# Substitutions in a minibinder designed against SsgA

The target was the sporulation and cell division protein SsgA from Amycolatopsis.

Target sequence: MSENIPAKHVAHSHDVVFARVVEGGEDVLLDVKLDYDTSDPFAIRACFLRDTPNEIDWLFSRELLVAGMIVPAGEGDVRISPTASDTATVQIDLKTPDGAATFTVAAEDLKSFLDCSEEIVPRGEETLWVDFDFELHRLVSG

Starting binder sequence: SIFFAFLLEFEELAKNEELRKDFIDFLIKRIEKKIKETKDEEKRKILEEYLKEVKEAAKIKSPIEFFKKLFELAHKYGFKPSAFPAVYKKVINR

Predicted structure:
């Protein structure tokens, strides 16, 4: 009964501070915009370097972020893990064609955002908001 | 901007060839069904192009490269990435 996808969508955004780890130097602090939108209920969007020529959007699985706060999670271009030397932070390792970057973020801040997303769409209920047939319908609808 | 897919669900699909085949077959069948239901020639051609590209992506031997291509195509056609974990959920519940 996937044709009952809600027509109205809700979005939630927070600016959260990430620390880019710099070898041999002080961490570089970045404001990262985190977005959760019910139109993409499995995903968290993170916008780095917003409003600059180097702006980059990353799309994370919500489940990956939740899992990575507890134990190392992810393969390929993204790894999320509790920071071994600092239990108050979560480490995020990103790989791009241009190279690799390591970030940490306060676990409390990430958890607060994820908890907000859970209040909007509980995990396990994401498929009430999205369906592949619905996306095909959107593709051919004007 | 750069689109990247971080899917625990697709780690399972990368490890399980039979499950991955079922996932791919589900996508193809749903696209083919939508093509048959679409009367507008211009819109049907868009779906046919998407189907062709999904079928070409399915020939990629590396599971990780296949999923990267699939998400690249999602971006091209404006699909929400969440459609694919939703398909995964249906396939594992068959």
């Amino acid at each position: 009964m996937s044709e009952n996808i809600p027509a109205k969508h809700v979005a939630h955004s927070h600016d959260v501070v990430f620390a880019r780890v710099v070898e041999g130097g002080e961490d570089v602090l970045l404001d990262v915009k985190l977005d959760y939108d019910t139109s993409d209920p499995f995903a968290i969007r993170a916008c780095f370097l917003r409003d600059t020529p180097n702006e980059i959007d990353w799309l994370f699985s919500r489940e990956l972020l939740v899992a990575g706060m507890i134990v190392p999670a992810g393969e390929g271009d993204v790894r999320i893990s509790p920071t071994a030397s600092d239990t108050a932070t979560v480490q995020i390792d990103l790989k791009t064609p241009d190279g690799a970057a390591t970030f940490t973020v306060a676990a409390e801040d990430l958890k607060s955002f994820l908890d907000c997303s859970e209040e909007i769409v509980p995990r396990g209920e994401e498929t009430l908001w999205v369906d592949f047939d619905f996306e095909l319908h959107r593709l051919v609808s004007g | 901007s750069i689109f990247f897919a971080f899917l625990l669900e697709f780690e399972e699909l990368a490890k399980n060839e039979e499950l991955r085949k079922d996932f791919i077959d589900f996508l193809i069948k749903r696209i083919e069904k939508k093509i048959k239901e679409t009367k507008d020639e211009e819109k049907r051609k868009i779906l046919e192009e998407y189907l062709k590209e999904v079928k070409e992506a399915a020939k990629i031997k590396s599971p990780i490269e296949f999923f990267k291509k699939l998400f690249e195509l999602a971006h091209k056609y404006g699909f929400k990435p969440s459609a694919f974990p939703a398909v995964y959920k249906k396939v594992i519940n068959r």

All structures and effects on binding described here were computational predictions, not measurements.

## Phe6Ser + Leu27Phe

In the starting binder, loop residue Phe6 lay against target Leu59 and Phe60, and Leu27 in helix 2 met target Phe132. The variant ranked far lower than the start. Ser6 only grazed the target, and although Phe27 still reached Phe132, binder Ala83 and Phe84 no longer did. Lost hydrophobic contact in the loop or crowding by the new ring could have been responsible.

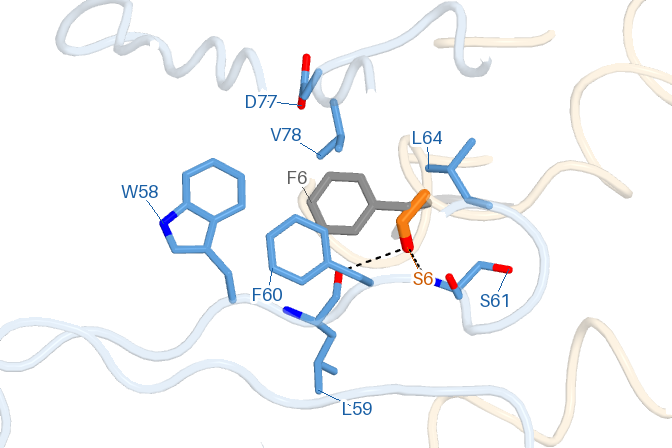
Phe6Ser near target Leu59, Phe60 and Ser61, with the old side chain gray, the new one orange and target residues blue. These views use one predicted model apiece and draw its polar contacts as dashes; the text counts only contacts that most of the models share.

## Phe6Leu + Ala86Glu

Binder Phe6 next became leucine, and Ala86 in helix 5, which skirted target Phe42, Thr127 and Val130, became glutamate. The calculation strongly disfavored the pair and gave no reliable complex. A charge beside this largely nonpolar patch may have been costly, but its effect was not isolated.

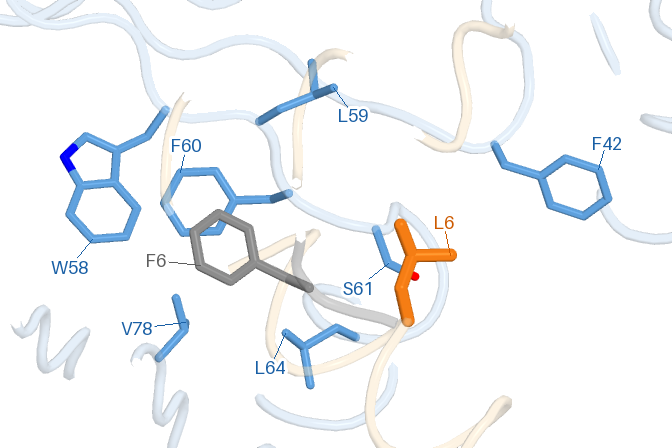
Phe6Leu, superimposed on the earlier complex, near target Leu59 and Phe60.

## Arg30Asn + Ser82His

Arg30 in binder helix 2 touched target Phe132 and formed a salt bridge with Asp133. Ser82 in helix 5 hydrogen-bonded to the target loop at Asp40 and Phe42. Replacing both ranked far lower, and the binder could not be placed with confidence. Histidine was plausibly too large for the serine's site, while neutral asparagine could not supply a salt bridge.

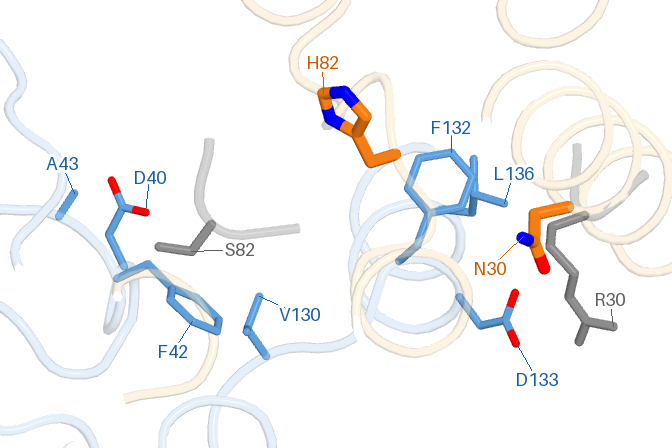
Ser82His and Arg30Asn, superimposed on the earlier complex, with target Asp40, Phe42, Phe132 and Asp133.

## Phe6Met + Leu7Gln

This variant replaced binder Phe6, beside target Leu59 and Phe60, and Leu7 in helix 1, which brushed target Ser61. Its rank was essentially unchanged, so the starting design was retained. Met6 contacted target Phe42, Ala43 and Ser61, Gln7 remained peripheral, and binder Ile2 gained contact with target Leu59. A flexible hydrophobic side chain could apparently stand in for the ring.

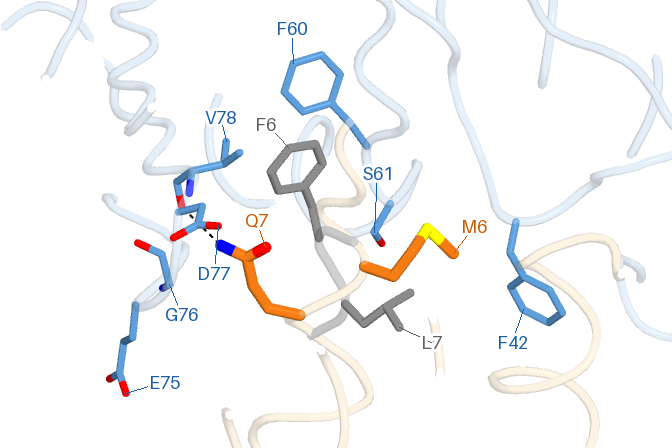
Phe6Met and Leu7Gln with target Phe42, Ser61 and Asp77.

## Glu11Val + Phe79Met + Lys80His

Glu11 in binder helix 1 sat near the like-charged target Glu75. In the loop before helix 5, Phe79 contacted target Phe132, Glu135, Leu136 and Leu139, while Lys80 met target Ser39, Asp40 and Glu135. The triple substitution was strongly disfavored, with no dependable arrangement of the chains. Disturbing the loop may have outweighed any relief of charge repulsion.

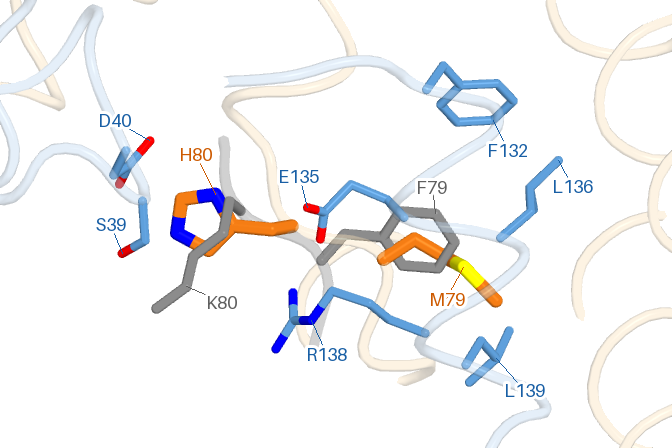
Lys80His and Phe79Met, superimposed on the earlier complex, near target Asp40, Glu135 and Leu139.

## Phe6Val + Pro85Ile

Binder Phe6, on the target strand, became valine, and Pro85 in helix 5, against target Phe42, became isoleucine. The variant ranked about level with the start and was not carried forward. Val6 kept contact with target Leu59 and Ile85 with Phe42, although binder Lys89 lost target Thr127. The branched side chains seemingly preserved enough hydrophobic contact.

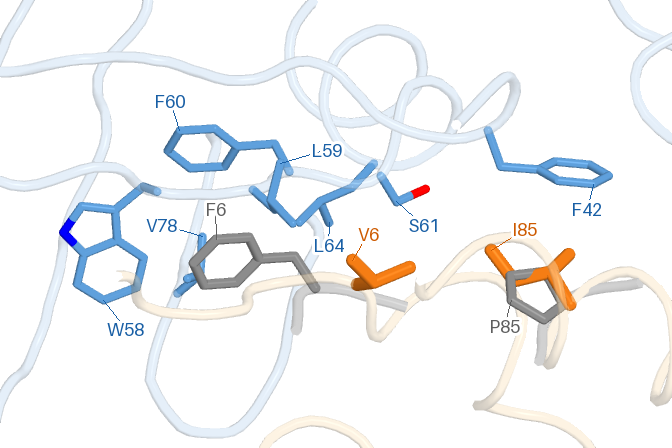
Phe6Val and Pro85Ile with target Phe42, Leu59 and Phe60.

## Phe3Tyr + Pro81Val

Phe3 in the binder's N-terminal strand made only glancing contact with target Asp57 and Leu59, and Pro81 at the start of helix 5 rested on Leu59. This variant ranked higher and became the best design so far.

Tyr3 lay against target Ile56, Trp58, Thr96 and Pro97, and its backbone hydrogen-bonded to those of Asp57 and Leu59. Binder Ala5 and Glu9 gained contacts with target Trp58 and Ser61, respectively, while Val81 stayed on Leu59. Closer pairing of the binder and target strands probably explained the gain, although neither substitution was tested alone.

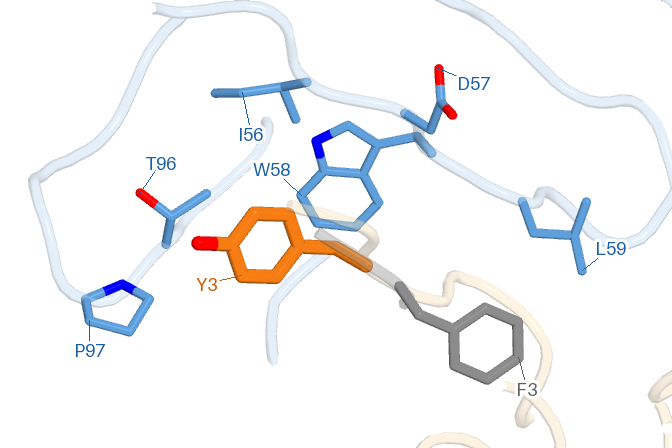
Phe3Tyr with target Ile56, Trp58, Thr96 and Pro97.

## Phe6Tyr + Leu8Asn

Binder Phe6 now sat among target Phe42, Ala43, Phe60 and Ser61, and Leu8 in helix 1 touched target Glu63 and Leu64. The calculation disfavored replacing them. Tyr6 lost Phe42, Asn8 kept only Leu64, and binder Tyr3 and Ala5 lost target Pro97 and Trp58. Binder Glu11 also returned to the vicinity of target Glu75, suggesting an unfavorable shift of the whole N-terminal segment.

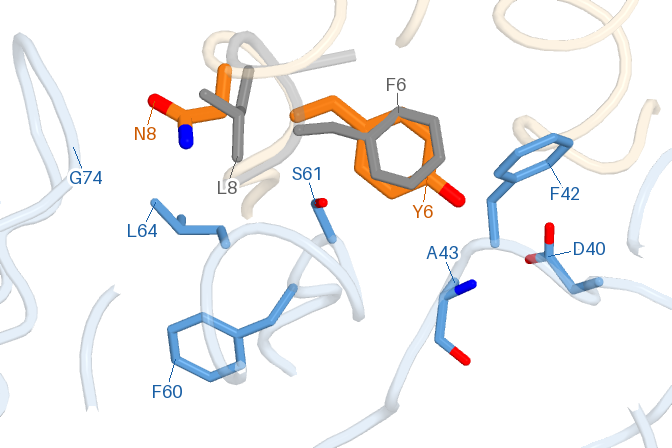
Phe6Tyr and Leu8Asn with target Phe42, Phe60 and Leu64.

## Ile2Ala + Glu9Gln

Ile2 in the binder strand leaned on target Asp57, and Glu9 in helix 1 hydrogen-bonded to target Ser61. The variant ranked far below the best design so far. Ala2 scarcely reached the target, Gln9 moved to target Glu63, and binder Ala5 lost target Trp58. Alanine, smaller and less suited to strands than isoleucine, may have loosened the pairing.

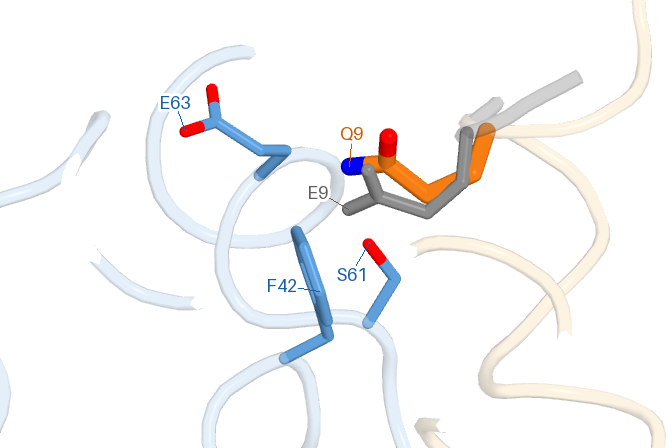
Glu9Gln with target Phe42, Ser61 and Glu63.

## Ser1Tyr + Ser82Gln + Val87Ile

Binder Ser1 paired through its backbone with target Asp57. In helix 5, Ser82 nestled against the target's Asp40 loop, and Val87 touched target Phe132. Together the substitutions were strongly disfavored, and no trustworthy complex emerged. Glutamine may have overfilled the serine's site, though the other changes could have contributed.

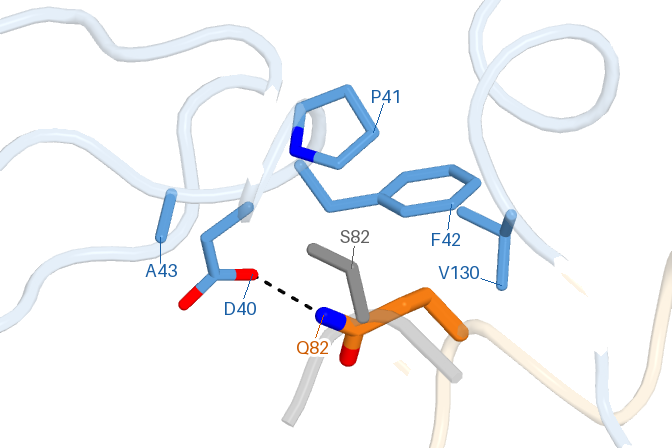
Ser82Gln with target Asp40, Pro41, Phe42 and Val130.

## Ala5Gln + Phe84Tyr

Ala5 in the binder strand faced target Trp58, Phe60 and Val78, while Phe84 in helix 5 met target Phe132. The result ranked lower. Gln5 kept the backbone bonds to target Leu59 and Ser61 but left the aromatic residues, hydrogen-bonding to the backbone of Asp77 and Val78. Tyr84 hardly touched Phe132. Both sites appeared to lose useful nonpolar contact.

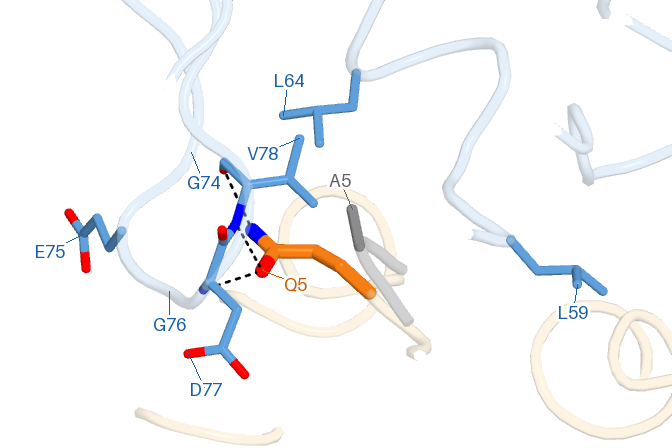
Ala5Gln with target Leu64, Asp77 and Val78.

## Ala5Phe + Ser82Tyr

Aromatic rings replaced two small binder residues, Ala5 beside target Trp58 and Ser82 beside target Asp40. The calculation ranked this variant far lower and left its placement uncertain. Either closely fitted site may have lacked room for a ring.

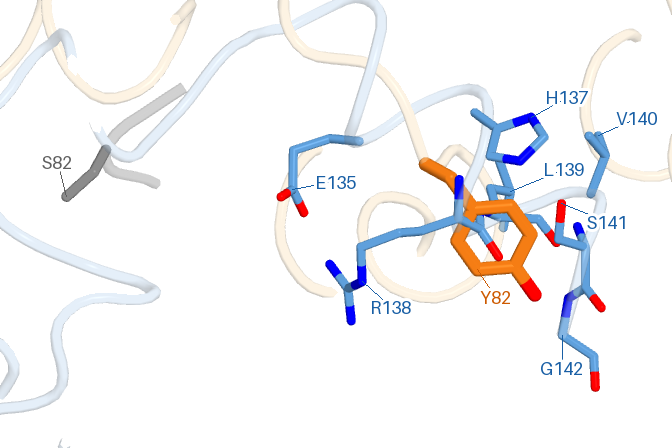
Ser82Tyr, superimposed on the earlier complex, with target Glu135, Arg138, Leu139 and Val140 drawn.

## Leu8Gln + Pro85Val

Binder Leu8 contacted target Glu63 and Leu64, and binder Pro85 contacted target Phe42. The pair of substitutions was favored by the calculation, giving a new best design so far. Gln8 retained only Leu64, Val85 stayed on Phe42, and binder Tyr50 lost target Leu136. These contacts did not explain the improvement.

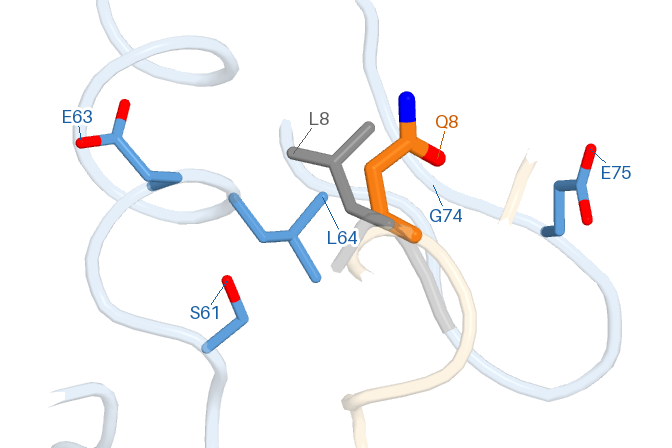
Leu8Gln with target Glu63, Leu64 and Glu75.

## Thr38Lys + Phe79Asp

Both positions lay in binder loops: Thr38 at the fringe of target Val140, and Phe79 against the target helix bearing Phe132, Leu136 and Leu139. The variant ranked far lower, without a credible binding geometry. Aspartate probably suited neither that hydrophobic surface nor the negative charge of target Glu135.

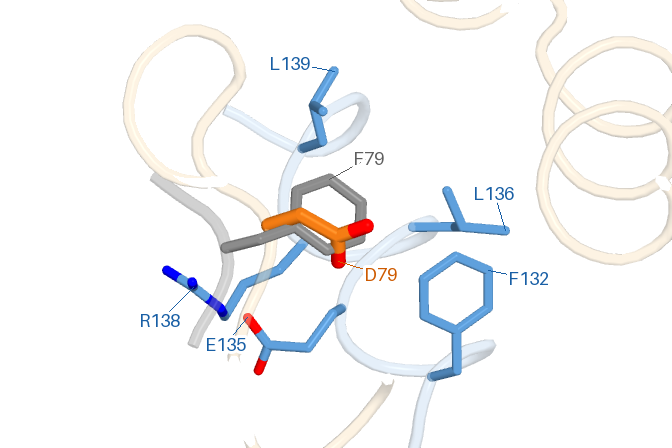
Phe79Asp, superimposed on the earlier complex, near target Phe132, Glu135 and Leu139.

## Lys80Thr + Ser82Thr

Binder Lys80 spanned target Ser39, Asp40 and Glu135, close to the hydrogen bonds between binder Ser82 and target Asp40 and Phe42. Threonine at both positions was strongly disfavored. Thr80 kept only the Asp40 contact and the backbone bond to Glu135. Thr82 kept the serine's neighbors but none of its hydrogen bonds, suggesting that even an added methyl group could spoil their geometry.

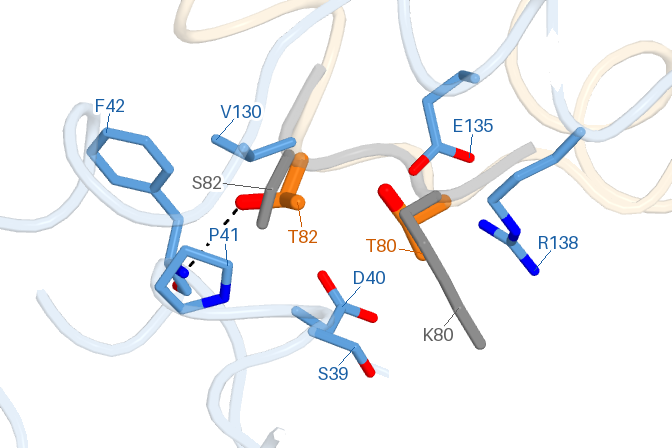
Ser82Thr and Lys80Thr with target Ser39, Asp40, Phe42 and Glu135.

## Ile2Val + Phe79Ile + Tyr88Lys

Binder Ile2 touched target Asp57, binder Phe79 covered the target helix from Phe132 to Leu139, and Tyr88 in helix 5 had no consistent target contact. This combination ranked higher and was carried forward.

Val2 kept Asp57, Ile79 contacted only target Glu135 and Leu139, and Lys88 likewise found no steady partner. Binder Tyr50 regained target Leu136. Valine preserved the branching that suits strands, and isoleucine may have let neighboring residues settle, but no single substitution could be credited.

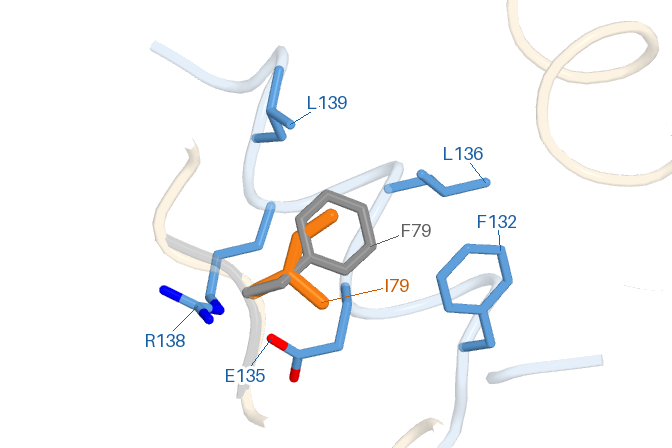
Phe79Ile with target Phe132, Glu135, Leu136 and Leu139.

## Glu9Gln + Lys34Met

Binder Glu9 hydrogen-bonded to target Ser61, while Lys34 in helix 2 lay along target Leu136 and hydrogen-bonded to His137. The calculation showed no clear preference, and the variant was not kept. Gln9 bonded to target Ser61 and Glu63, and Met34 kept both neighbors without the hydrogen bond. This tolerance of Gln9 pointed to Ile2Ala as the likelier cause of the drop with Ile2Ala + Glu9Gln, although the backgrounds differed.

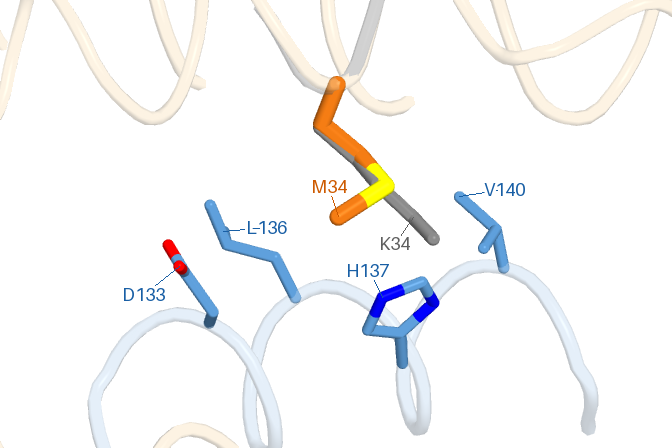
Lys34Met with target Leu136, His137 and Val140.

## Ile2Val + Phe3Tyr + Leu8Gln + Phe79Ile + Pro81Val + Pro85Val + Tyr88Lys

The best design overall carried these substitutions. It ranked far higher than the start, and its interface was predicted with confidence.

Final binder sequence: SVYFAFLQEFEELAKNEELRKDFIDFLIKRIEKKIKETKDEEKRKILEEYLKEVKEAAKIKSPIEFFKKLFELAHKYGIKVSAFVAVKKKVINR

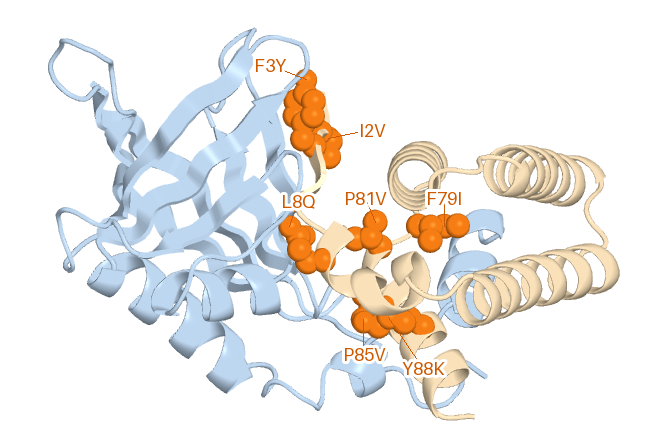
The final complex, with the target pale blue, the binder pale orange and side chains that differ from the start as orange spheres.

The predictions favored a binder strand paired with target Asp57 to Ser61, carrying a branched hydrophobic residue at position 2, tyrosine at 3 and a small alanine at 5. Binder position 6 appeared to need a nonpolar side chain, with methionine and valine tolerated in place of phenylalanine in the starting design.

Along the target helix from Phe132 to Val140, the favored designs presented a hydrophobic face that included binder Leu27, Ile31, Ile79, Phe84 and Val87. Salt bridges from binder Arg30 and Lys90 to target Asp133 and Asp131 bordered it. At the target's Asp40 loop, the predictions favored a small, hydrogen-bonding serine at binder position 82, with Val85 against target Phe42.

Every variant that replaced binder Ser82 ranked far lower. The calculation also disfavored variants with alanine at binder position 2, bulk at 5, a hydroxyl group at 6, an acidic residue at 79 or 86, or a replacement for Lys80. Because substitutions were always made in combination, each of these preferences remained an inference.